# Side-chain substitutions in a nanobody against ribosomal protein uS19

The target is small ribosomal subunit protein uS19.

Target sequence: MSRSVKKPPFCAPHVLRLANRVIASNRTSVVINIHSRSSVILNKFVGLTFGVYNGKTYVPVKVTDNIVGRKFGEFSPTRRFLGHAGDKKVSRKG

Starting nanobody (VHH) sequence: QVQLQESGGGLVQAGGSLRLSCTTSGRTFSVLNISWFRQAPGEEREFVGAIEWNDGDLYYADSVKGRFTISRDNAKNTFYLQMNSLKTEDTAVYYCAARVRLLGRRSRNVFYWGQGTQVTVSS

Folding the sequences together gives this model.
């Protein structure tokens, strides 16, 4: 059933299934490679490590309590730390 | 805490079938899954399969896919491992386990284990 929280967390089914298998089999040293940058980091994922694809590489993200509720993509930037101007053009003169 | 009791182990001939039961009691509100593991003498515990508590999704080790089936009877708080086409290499002590998310100041996942039940497959 739906929850009364501010918004229900989205987690892609394939991410859930991969994580659930690792949790069930107790293979917590395995890095779980995913492409779903928009999936929310669930509380049950604490202690797991995900390789989050950014279009080029899988960036490892160790899930700790303090990142639960955020999205995986926040920790695997598509522009490697270069900032917010976007890849197209960086220009103050426009 | 969740408590687990296995039953149904025994001696069976190769090619035969056996059904194990795992009855759950106590606190289950934070259970993530019920899993089956097995341990042969001198070996480490090996994952056999699991059922997710909330949605019932099933997971199996490759060595048992197509031969073993996990099911649940909510009225009896019981999970089953149906083992078909048994082979001598299936001989082991079988454990059910609950993976539980403990909530608190530092949240963590822990296993609670049953006592185990012996399965012996003779040729």
């Amino acid at each position: 059933m739906s929850r009364s929280v501010k918004k229900p967390p989205f987690c892609a089914p394939h991410v859930l299934r991969l994580a659930n298998r690792v949790i069930a089999s107790n293979r917590t040293s395995v890095v779980i490679n995913i492409h779903s940058r928009s999936s929310v980091i669930l509380n049950k994922f604490v202690g797991l490590t995900f390789g989050v694809y950014n279009g080029k590489t899988y960036v490892p993200v160790k899930v700790t309590d303090n990142i639960v509720g955020r999205k995986f993509g926040e920790f695997s930037p598509t522009r490697r730390f270069l900032g917010h101007a976007g890849d197209k053009k960086v220009s103050r003169k426009g | 805490q969740v408590q687990l009791q296995e039953s149904g182990g025994g001696l069976v001939q190769a090619g035969g079938s056996l059904r194990l039961s795992c009855t759950t009691s106590g606190r289950t509100f934070s259970v993530l899954n019920i899993s089956w593991f097995r341990q042969a003498p001198g070996e480490e515990r090996e994952f056999v399969g699991a059922i997710e508590w909330n949605d019932g999704d099933l997971y199996y080790a490759d060595s048992v896919k197509g031969r073993f089936t996990i099911s649940r009877d909510n009225a009896k708080n019981t999970f089953y491992l149906q083992m078909n086409s048994l082979k001598t290499e299936d001989t082991a002590v079988y454990y059910c386990a609950a993976r539980v998310r403990l909530l608190g100041r530092r949240s963590r996942n822990v296993f609670y284990w049953g006592q185990g039940t012996q399965v012996t497959v003779s040729s």

Every structure and every change in binding described here is a computed prediction, not a measurement.

## The CDR loops

The first candidate, E52D, shortens an acidic side chain in the nanobody's CDR2 (numbering is sequential along each chain). The starting design has no reliably modelled position on the target, so the partners of its Glu52 are unknown. The substitution is predicted to diminish binding, and the candidate cannot be placed reliably either. Since aspartate keeps the charge, the length of the side chain may matter here.

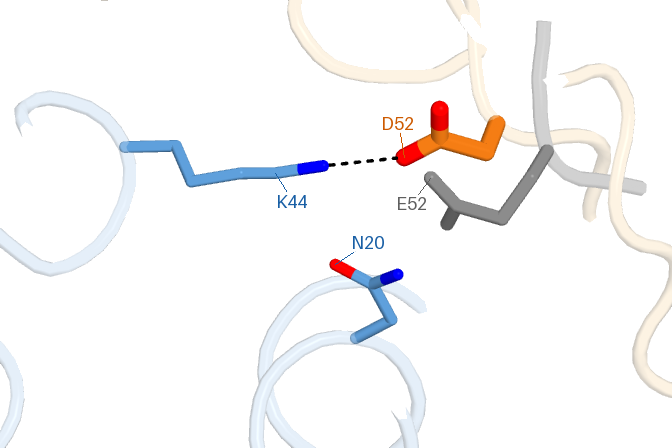
E52D is shown near target Asn20 and Lys44, with the old side chain in gray, the new one in orange and target residues in blue. In every panel, a dashed line is a polar contact in that particular model; some don't hold up in repeat predictions, and the text doesn't count them.

L58D+R101S puts an acid in place of a CDR2 leucine and a small polar residue in place of a CDR3 arginine, neither of which has known contacts. This candidate comes out behind the parent sequence, still the starting design, in the prediction. Both substitutions make the nanobody's charge more negative, but without a dependable complex the cause remains open.

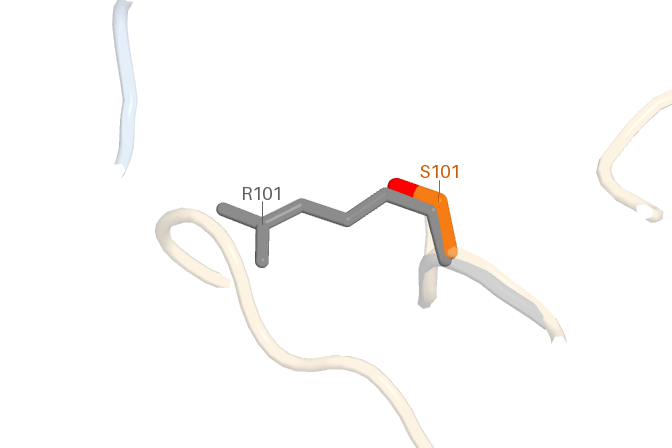
R101S is shown with the parent laid onto the candidate's pose and no target residue close enough to draw.

R99Y+R101L exchanges two CDR3 arginines, their partners likewise undefined, for an aromatic and an aliphatic side chain. The result is a poorer predicted binder. Its placement is uncertain, and this comparison alone cannot say which substitution is responsible.

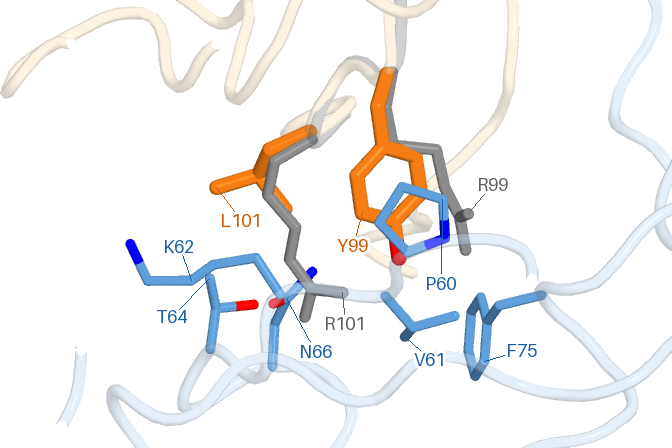
R99Y+R101L is shown with target Pro60, Val61, Lys62, Thr64, Asn66 and Phe75, the parent laid onto the candidate's pose.

In CDR1, N33L replaces an amide of unknown role with a branched hydrocarbon of similar size. It is predicted to diminish binding. No trustworthy arrangement emerges, which suggests that hydrophobicity at this position is not enough to anchor the starting design.

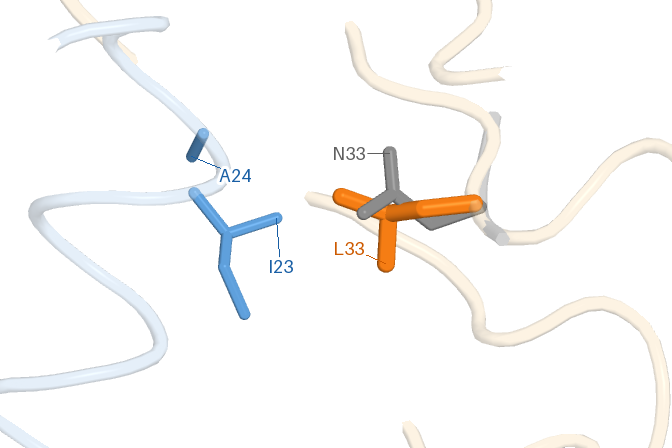
N33L appears beside target Ile23 and Ala24, with the parent superposed on the candidate's pose.

S107G+V110A trims two CDR3 residues whose contacts are unresolved, removing the serine side chain and reducing the valine to a methyl group. The candidate falls behind in the prediction. A more flexible loop could be costlier to order on binding, although there is no firm structure to support that inference.

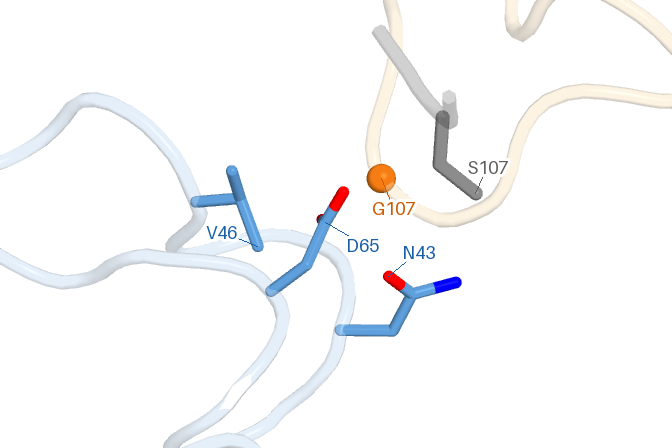
S107G is shown with target Asn43, Val46 and Asp65.

D57Y+R99G introduces an aromatic ring into CDR2 and removes the long side chain of Arg99 from CDR3; neither original residue has an assignable partner. This is a poorer predicted binder, with no settled geometry to explain why. The starting design remains the parent sequence.

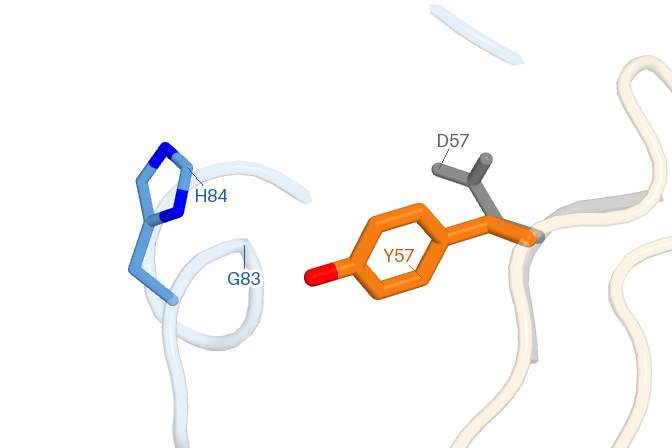
D57Y is shown with target Gly83 and His84, the parent laid onto the candidate's pose.

R101L now appears alone, replacing the unplaced CDR3 arginine with leucine while retaining the nanobody's Arg99. It is predicted to boost binding and is carried forward. The complex can now be modelled with confidence, and Leu101 rests against Asn43 and Lys44 in a target helix. Leucine plausibly suits the hydrocarbon stem of that lysine, where arginine would bring like charges together and serine would offer little surface. The comparison also points to R99Y as the liability in R99Y+R101L.

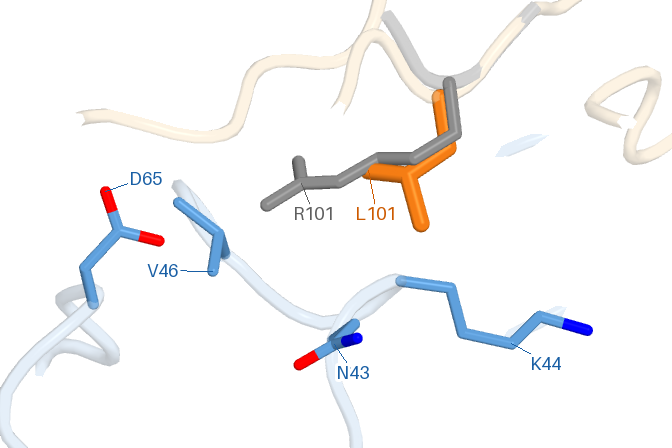
R101L is shown with target Asn43, Lys44, Val46 and Asp65.

## CDR2 and CDR3 along the target's helices and loops

Y59Q+S107R alters two contacting residues of the new parent sequence. In CDR2, Tyr59 lies against the target's helical Asn20 and Arg21, while Ser107 in CDR3 hydrogen-bonds to target Asp65 through both backbone and side chain. The candidate comes out far behind in the prediction and loses its defined placement. Glutamine lacks the broad face of tyrosine, and arginine, despite a charge that complements aspartate, may be too long for a site that fits a hydroxyl. Either could account for the loss.

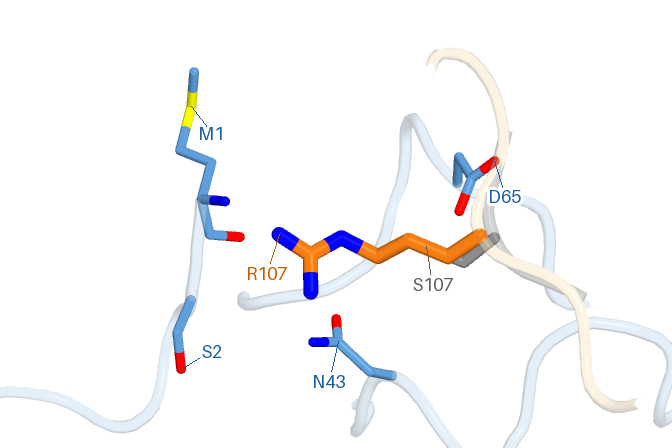
S107R is shown with target Met1, Ser2, Asn43 and Asp65, the candidate laid onto the parent's pose.

F111W enlarges a CDR3 aromatic residue that leans on Asn26, in a loop of the target. The candidate is a better predicted binder and becomes the parent sequence. Trp111 keeps that contact, extends to target Ala24 and forms a hydrogen bond with Asn26. The indole probably suits this junction of helix and loop because it offers both a wider nonpolar surface and an NH donor, which phenylalanine lacks.

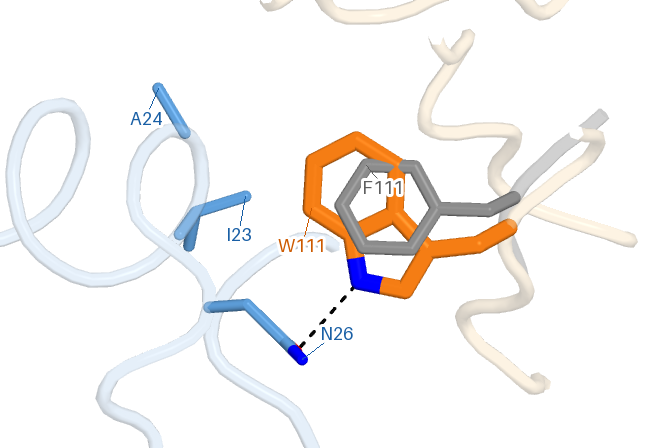
F111W is shown with target Ile23, Ala24 and Asn26.

E52V+N109S changes the nanobody's Glu52, which sits against target Asn20, and its CDR3 residue Asn109, which hydrogen-bonds to the backbone of target Lys44 and Val46. The pair is predicted to diminish binding sharply, and no reliable complex remains. Valine gives up both the charge and the reach of glutamate, while serine shortens a polar side chain, but their effects cannot be separated here.

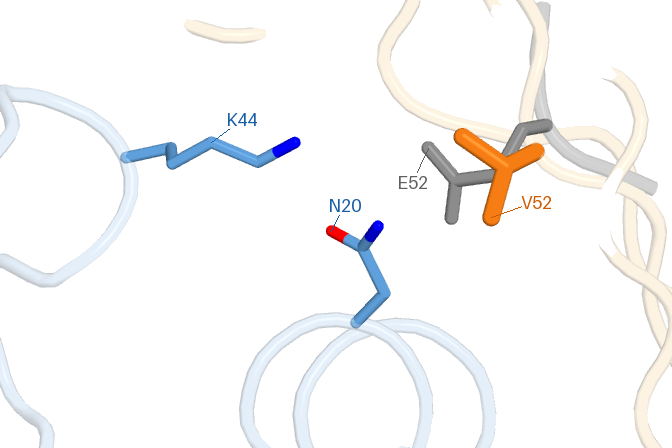
E52V is shown with target Asn20 and Lys44.

L58Y+R105W places aromatic residues at the margins of the interface, where Leu58 of CDR2 only grazes target Arg17 and Arg105 of CDR3 has slight contact with target Asp65. This candidate is a much poorer predicted binder. Neither new ring engages the target consistently. Losing such marginal contacts does not explain so large a change; altered loop shape or the removal of a positive charge near the aspartate might contribute.

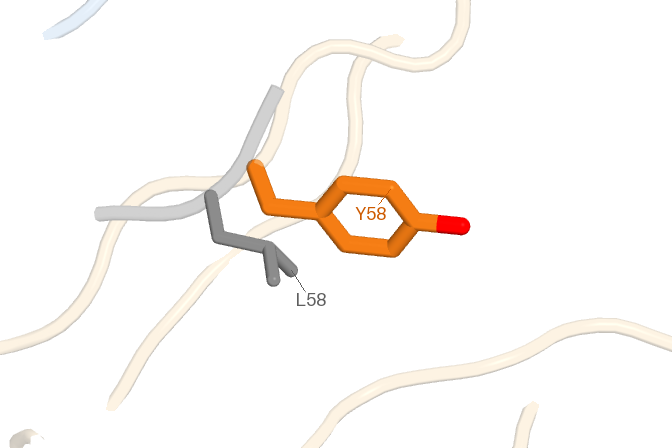
L58Y is shown with no target residue near enough to be drawn.

E52H+R106K substitutes histidine for the glutamate beside target Asn20, and lysine for a CDR3 arginine that just brushes target Asp65. It comes out far behind in the prediction, with no dependable position on the target. Lysine preserves the positive charge at a peripheral site, making histidine the likelier cause, though the pair does not establish this.

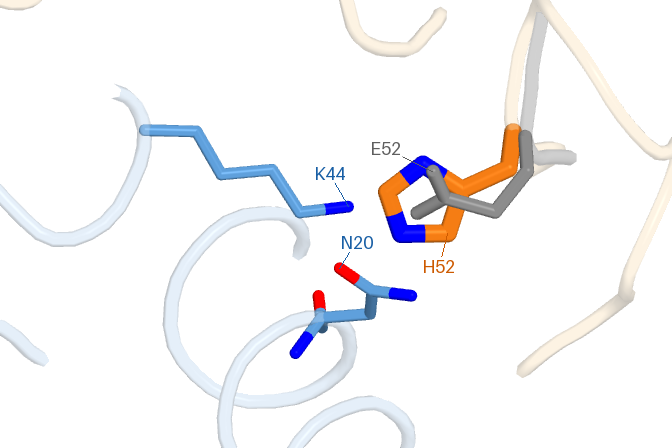
E52H, from the paired substitution, is shown with target Asn20 and Lys44.

E52H by itself changes the same neighbor of target Asn20 and leaves the nanobody's Arg106 intact. It too is predicted to diminish binding greatly and leaves the complex undefined, so histidine is sufficient for a large loss. Candidates with aspartate, valine or histidine here have all trailed their parents, suggesting that the position needs glutamate's length and negative charge together. The parent sequence still carries only R101L+F111W.

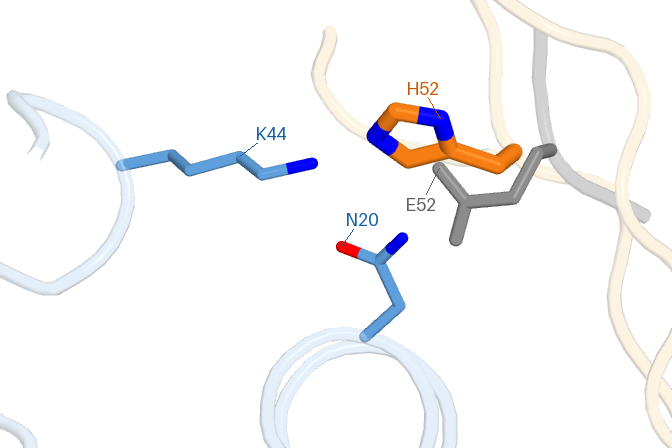
E52H, as a single substitution, is shown with target Asn20 and Lys44.

## The surface around target Ile23 and Ala24

N33F+N109L makes two nanobody asparagines hydrophobic. Asn33 in CDR1 touches target Ala24, and Asn109 supplies the hydrogen bonding to the backbone of target Lys44 and Val46. The candidate comes out ahead in the prediction, and both substitutions enter the parent sequence. Phe33 spreads across Asn20, Ile23 and Ala24 of the target helix, while Leu109 gives up the hydrogen bonding and also meets Ile23.

Other contacts shift as well. The nanobody's Glu52 leaves target Asn20 for a salt bridge with target Lys44, its Arg99 gains a hydrogen bond to the backbone of target Ile23, and its Ser107 settles against target Val46. Burial of the nonpolar helix surface, together with these adjustments, probably outweighs the lost polar interactions, although neither substitution can take the credit alone.

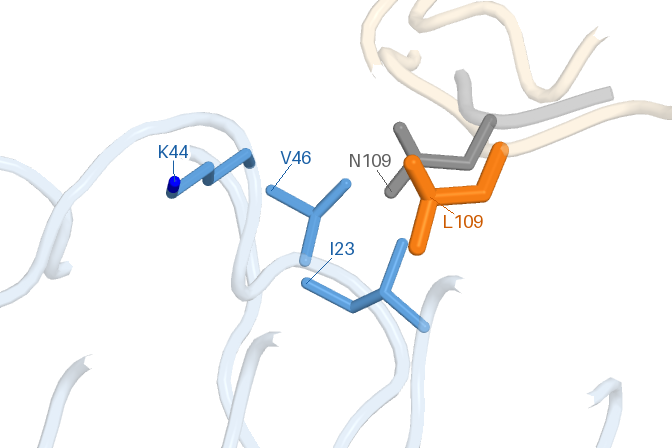
N109L is shown with target Ile23, Lys44 and Val46.

Y59W+R99L enlarges the CDR2 tyrosine, now lying across target Arg17, Asn20 and Arg21, and replaces the CDR3 arginine that both contacts target Ile23 and hydrogen-bonds to its backbone. The result is a far poorer predicted binder that cannot be placed with confidence. Leucine cannot supply a side-chain hydrogen bond, and tryptophan may fit the helix less well than tyrosine; their shares in the loss are unknown.

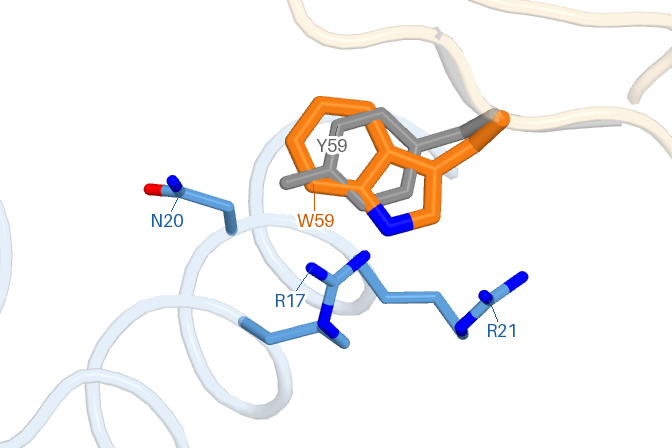
Y59W is shown with target Arg17, Asn20 and Arg21, the candidate superposed on the parent's pose.

A50I+R108K affects two lightly engaged residues: Ala50 of CDR2 scarcely reaches target Ala24, and Arg108 of CDR3 skims target Val46. The pair is predicted to diminish binding severely, leaving no reliable arrangement. The original contacts offer little explanation. One possibility is that branched isoleucine crowds a space where only a small residue fits, but an effect of the lysine cannot be excluded.

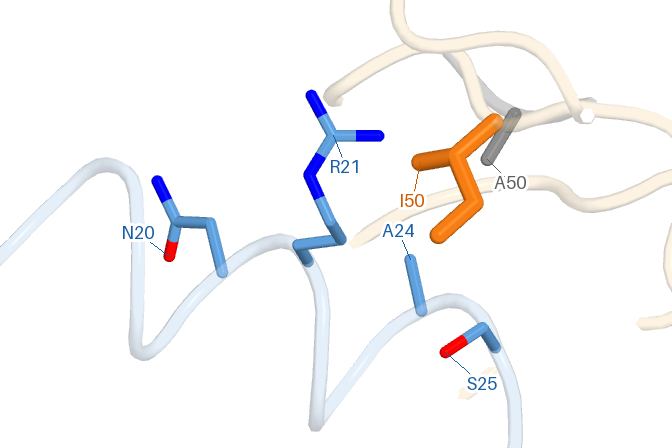
A50I is shown with target Asn20, Arg21, Ala24 and Ser25, the candidate laid onto the parent's pose.

R99L+W111Q removes the arginine that holds target Ile23, along with the indole that covers target Ala24 and hydrogen-bonds to target Asn26. This candidate falls far behind in the prediction, and its contacts cannot be assigned. Glutamine can donate a hydrogen bond but lacks an aromatic face, so neighboring attachments may weaken together. Every candidate lacking the nanobody's Arg99 has fared worse, although each also carries a second substitution.

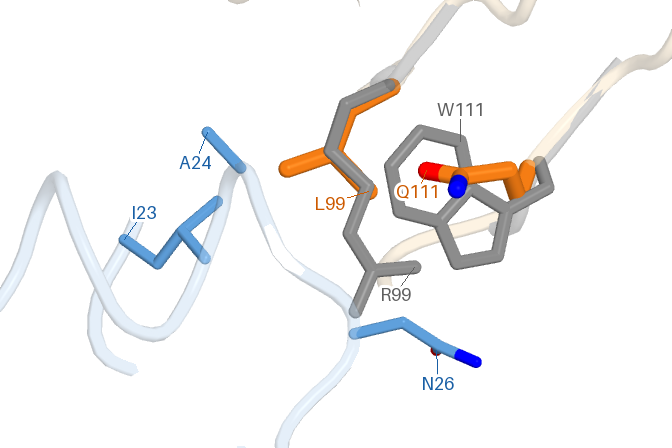
R99L+W111Q is shown with target Ile23, Ala24 and Asn26, the candidate laid onto the parent's pose.

F33M puts a flexible thioether in place of the CDR1 ring that spans target Asn20, Ile23 and Ala24. It gives a much poorer predicted binder. Met33 retains only the contact with Ala24, and the nanobody's Leu109 also loses its hold on Ile23. The rigid ring therefore seems both to cover the helix and to support the packing of CDR3. Together with N33L in the starting design, this suggests that shape matters here beyond hydrophobicity.

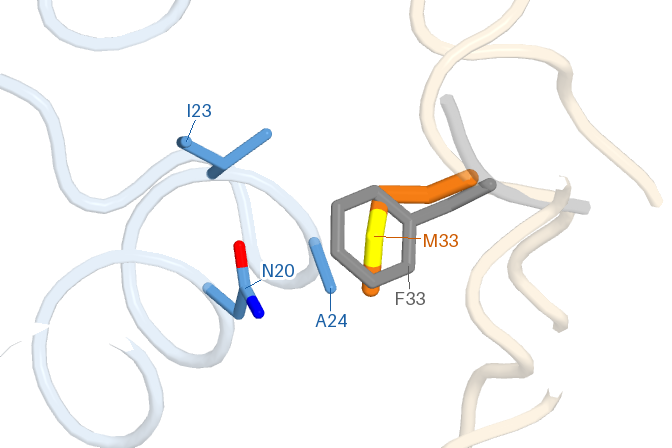
F33M is shown with target Asn20, Ile23 and Ala24.

## The interface as a whole

The best candidate overall carries N33F+R101L+N109L+F111W. It comes out far ahead of the starting design in the prediction and has a confidently modelled interface.

Final sequence: QVQLQESGGGLVQAGGSLRLSCTTSGRTFSVLFISWFRQAPGEEREFVGAIEWNDGDLYYADSVKGRFTISRDNAKNTFYLQMNSLKTEDTAVYYCAARVLLLGRRSRLVWYWGQGTQVTVSS

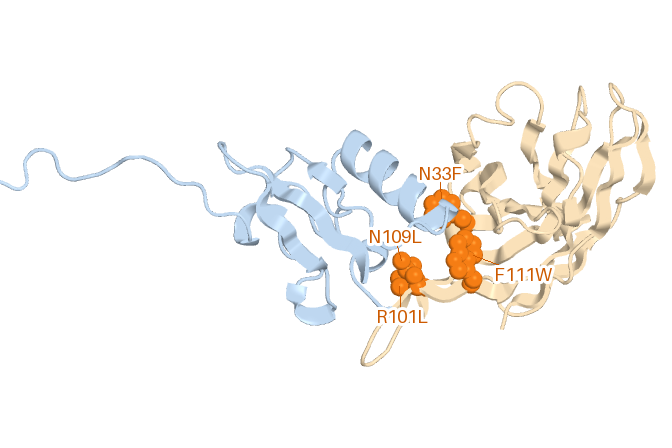
The whole final complex is shown with the target in pale blue, the nanobody in pale orange and the side chains that differ from the start as orange spheres.

The predictions favor a binder that encloses the target's Ile23 and Ala24 in aromatic and aliphatic side chains. In the nanobody, that means phenylalanine at 33 across the helix, accompanied by leucine at 109, and tryptophan at 111 to combine packing with a hydrogen bond to target Asn26. Leucine is preferred to arginine at 101, against target Asn43 and Lys44. Single substitutions support the choices at 33, 101 and 111, as well as glutamate at 52, whose long acidic side chain pairs with target Lys44 in the final model.

The predictions also favor keeping the nanobody's Tyr59 along the helix, Arg99 at the backbone of target Ile23 and Ser107 at target Asp65, although this evidence comes from paired substitutions. Several unvaried residues complete the modelled interface. In CDR1, Leu32 meets target Lys44 and Ser35 hydrogen-bonds to the backbone of target Ala24, while framework Phe37 and Phe47 together cover the target from Ala24 to Asn26.

The changes to avoid, on these predictions, are shortening or neutralizing the acid at 52, using a nonaromatic side chain at 33 and, less certainly, replacing the hydrogen-bonding residues at 99 and 107. Lightly contacting positions also call for caution, since the pairs that introduce isoleucine at 50 or aromatic rings at 58 and 105 are predicted to diminish binding greatly.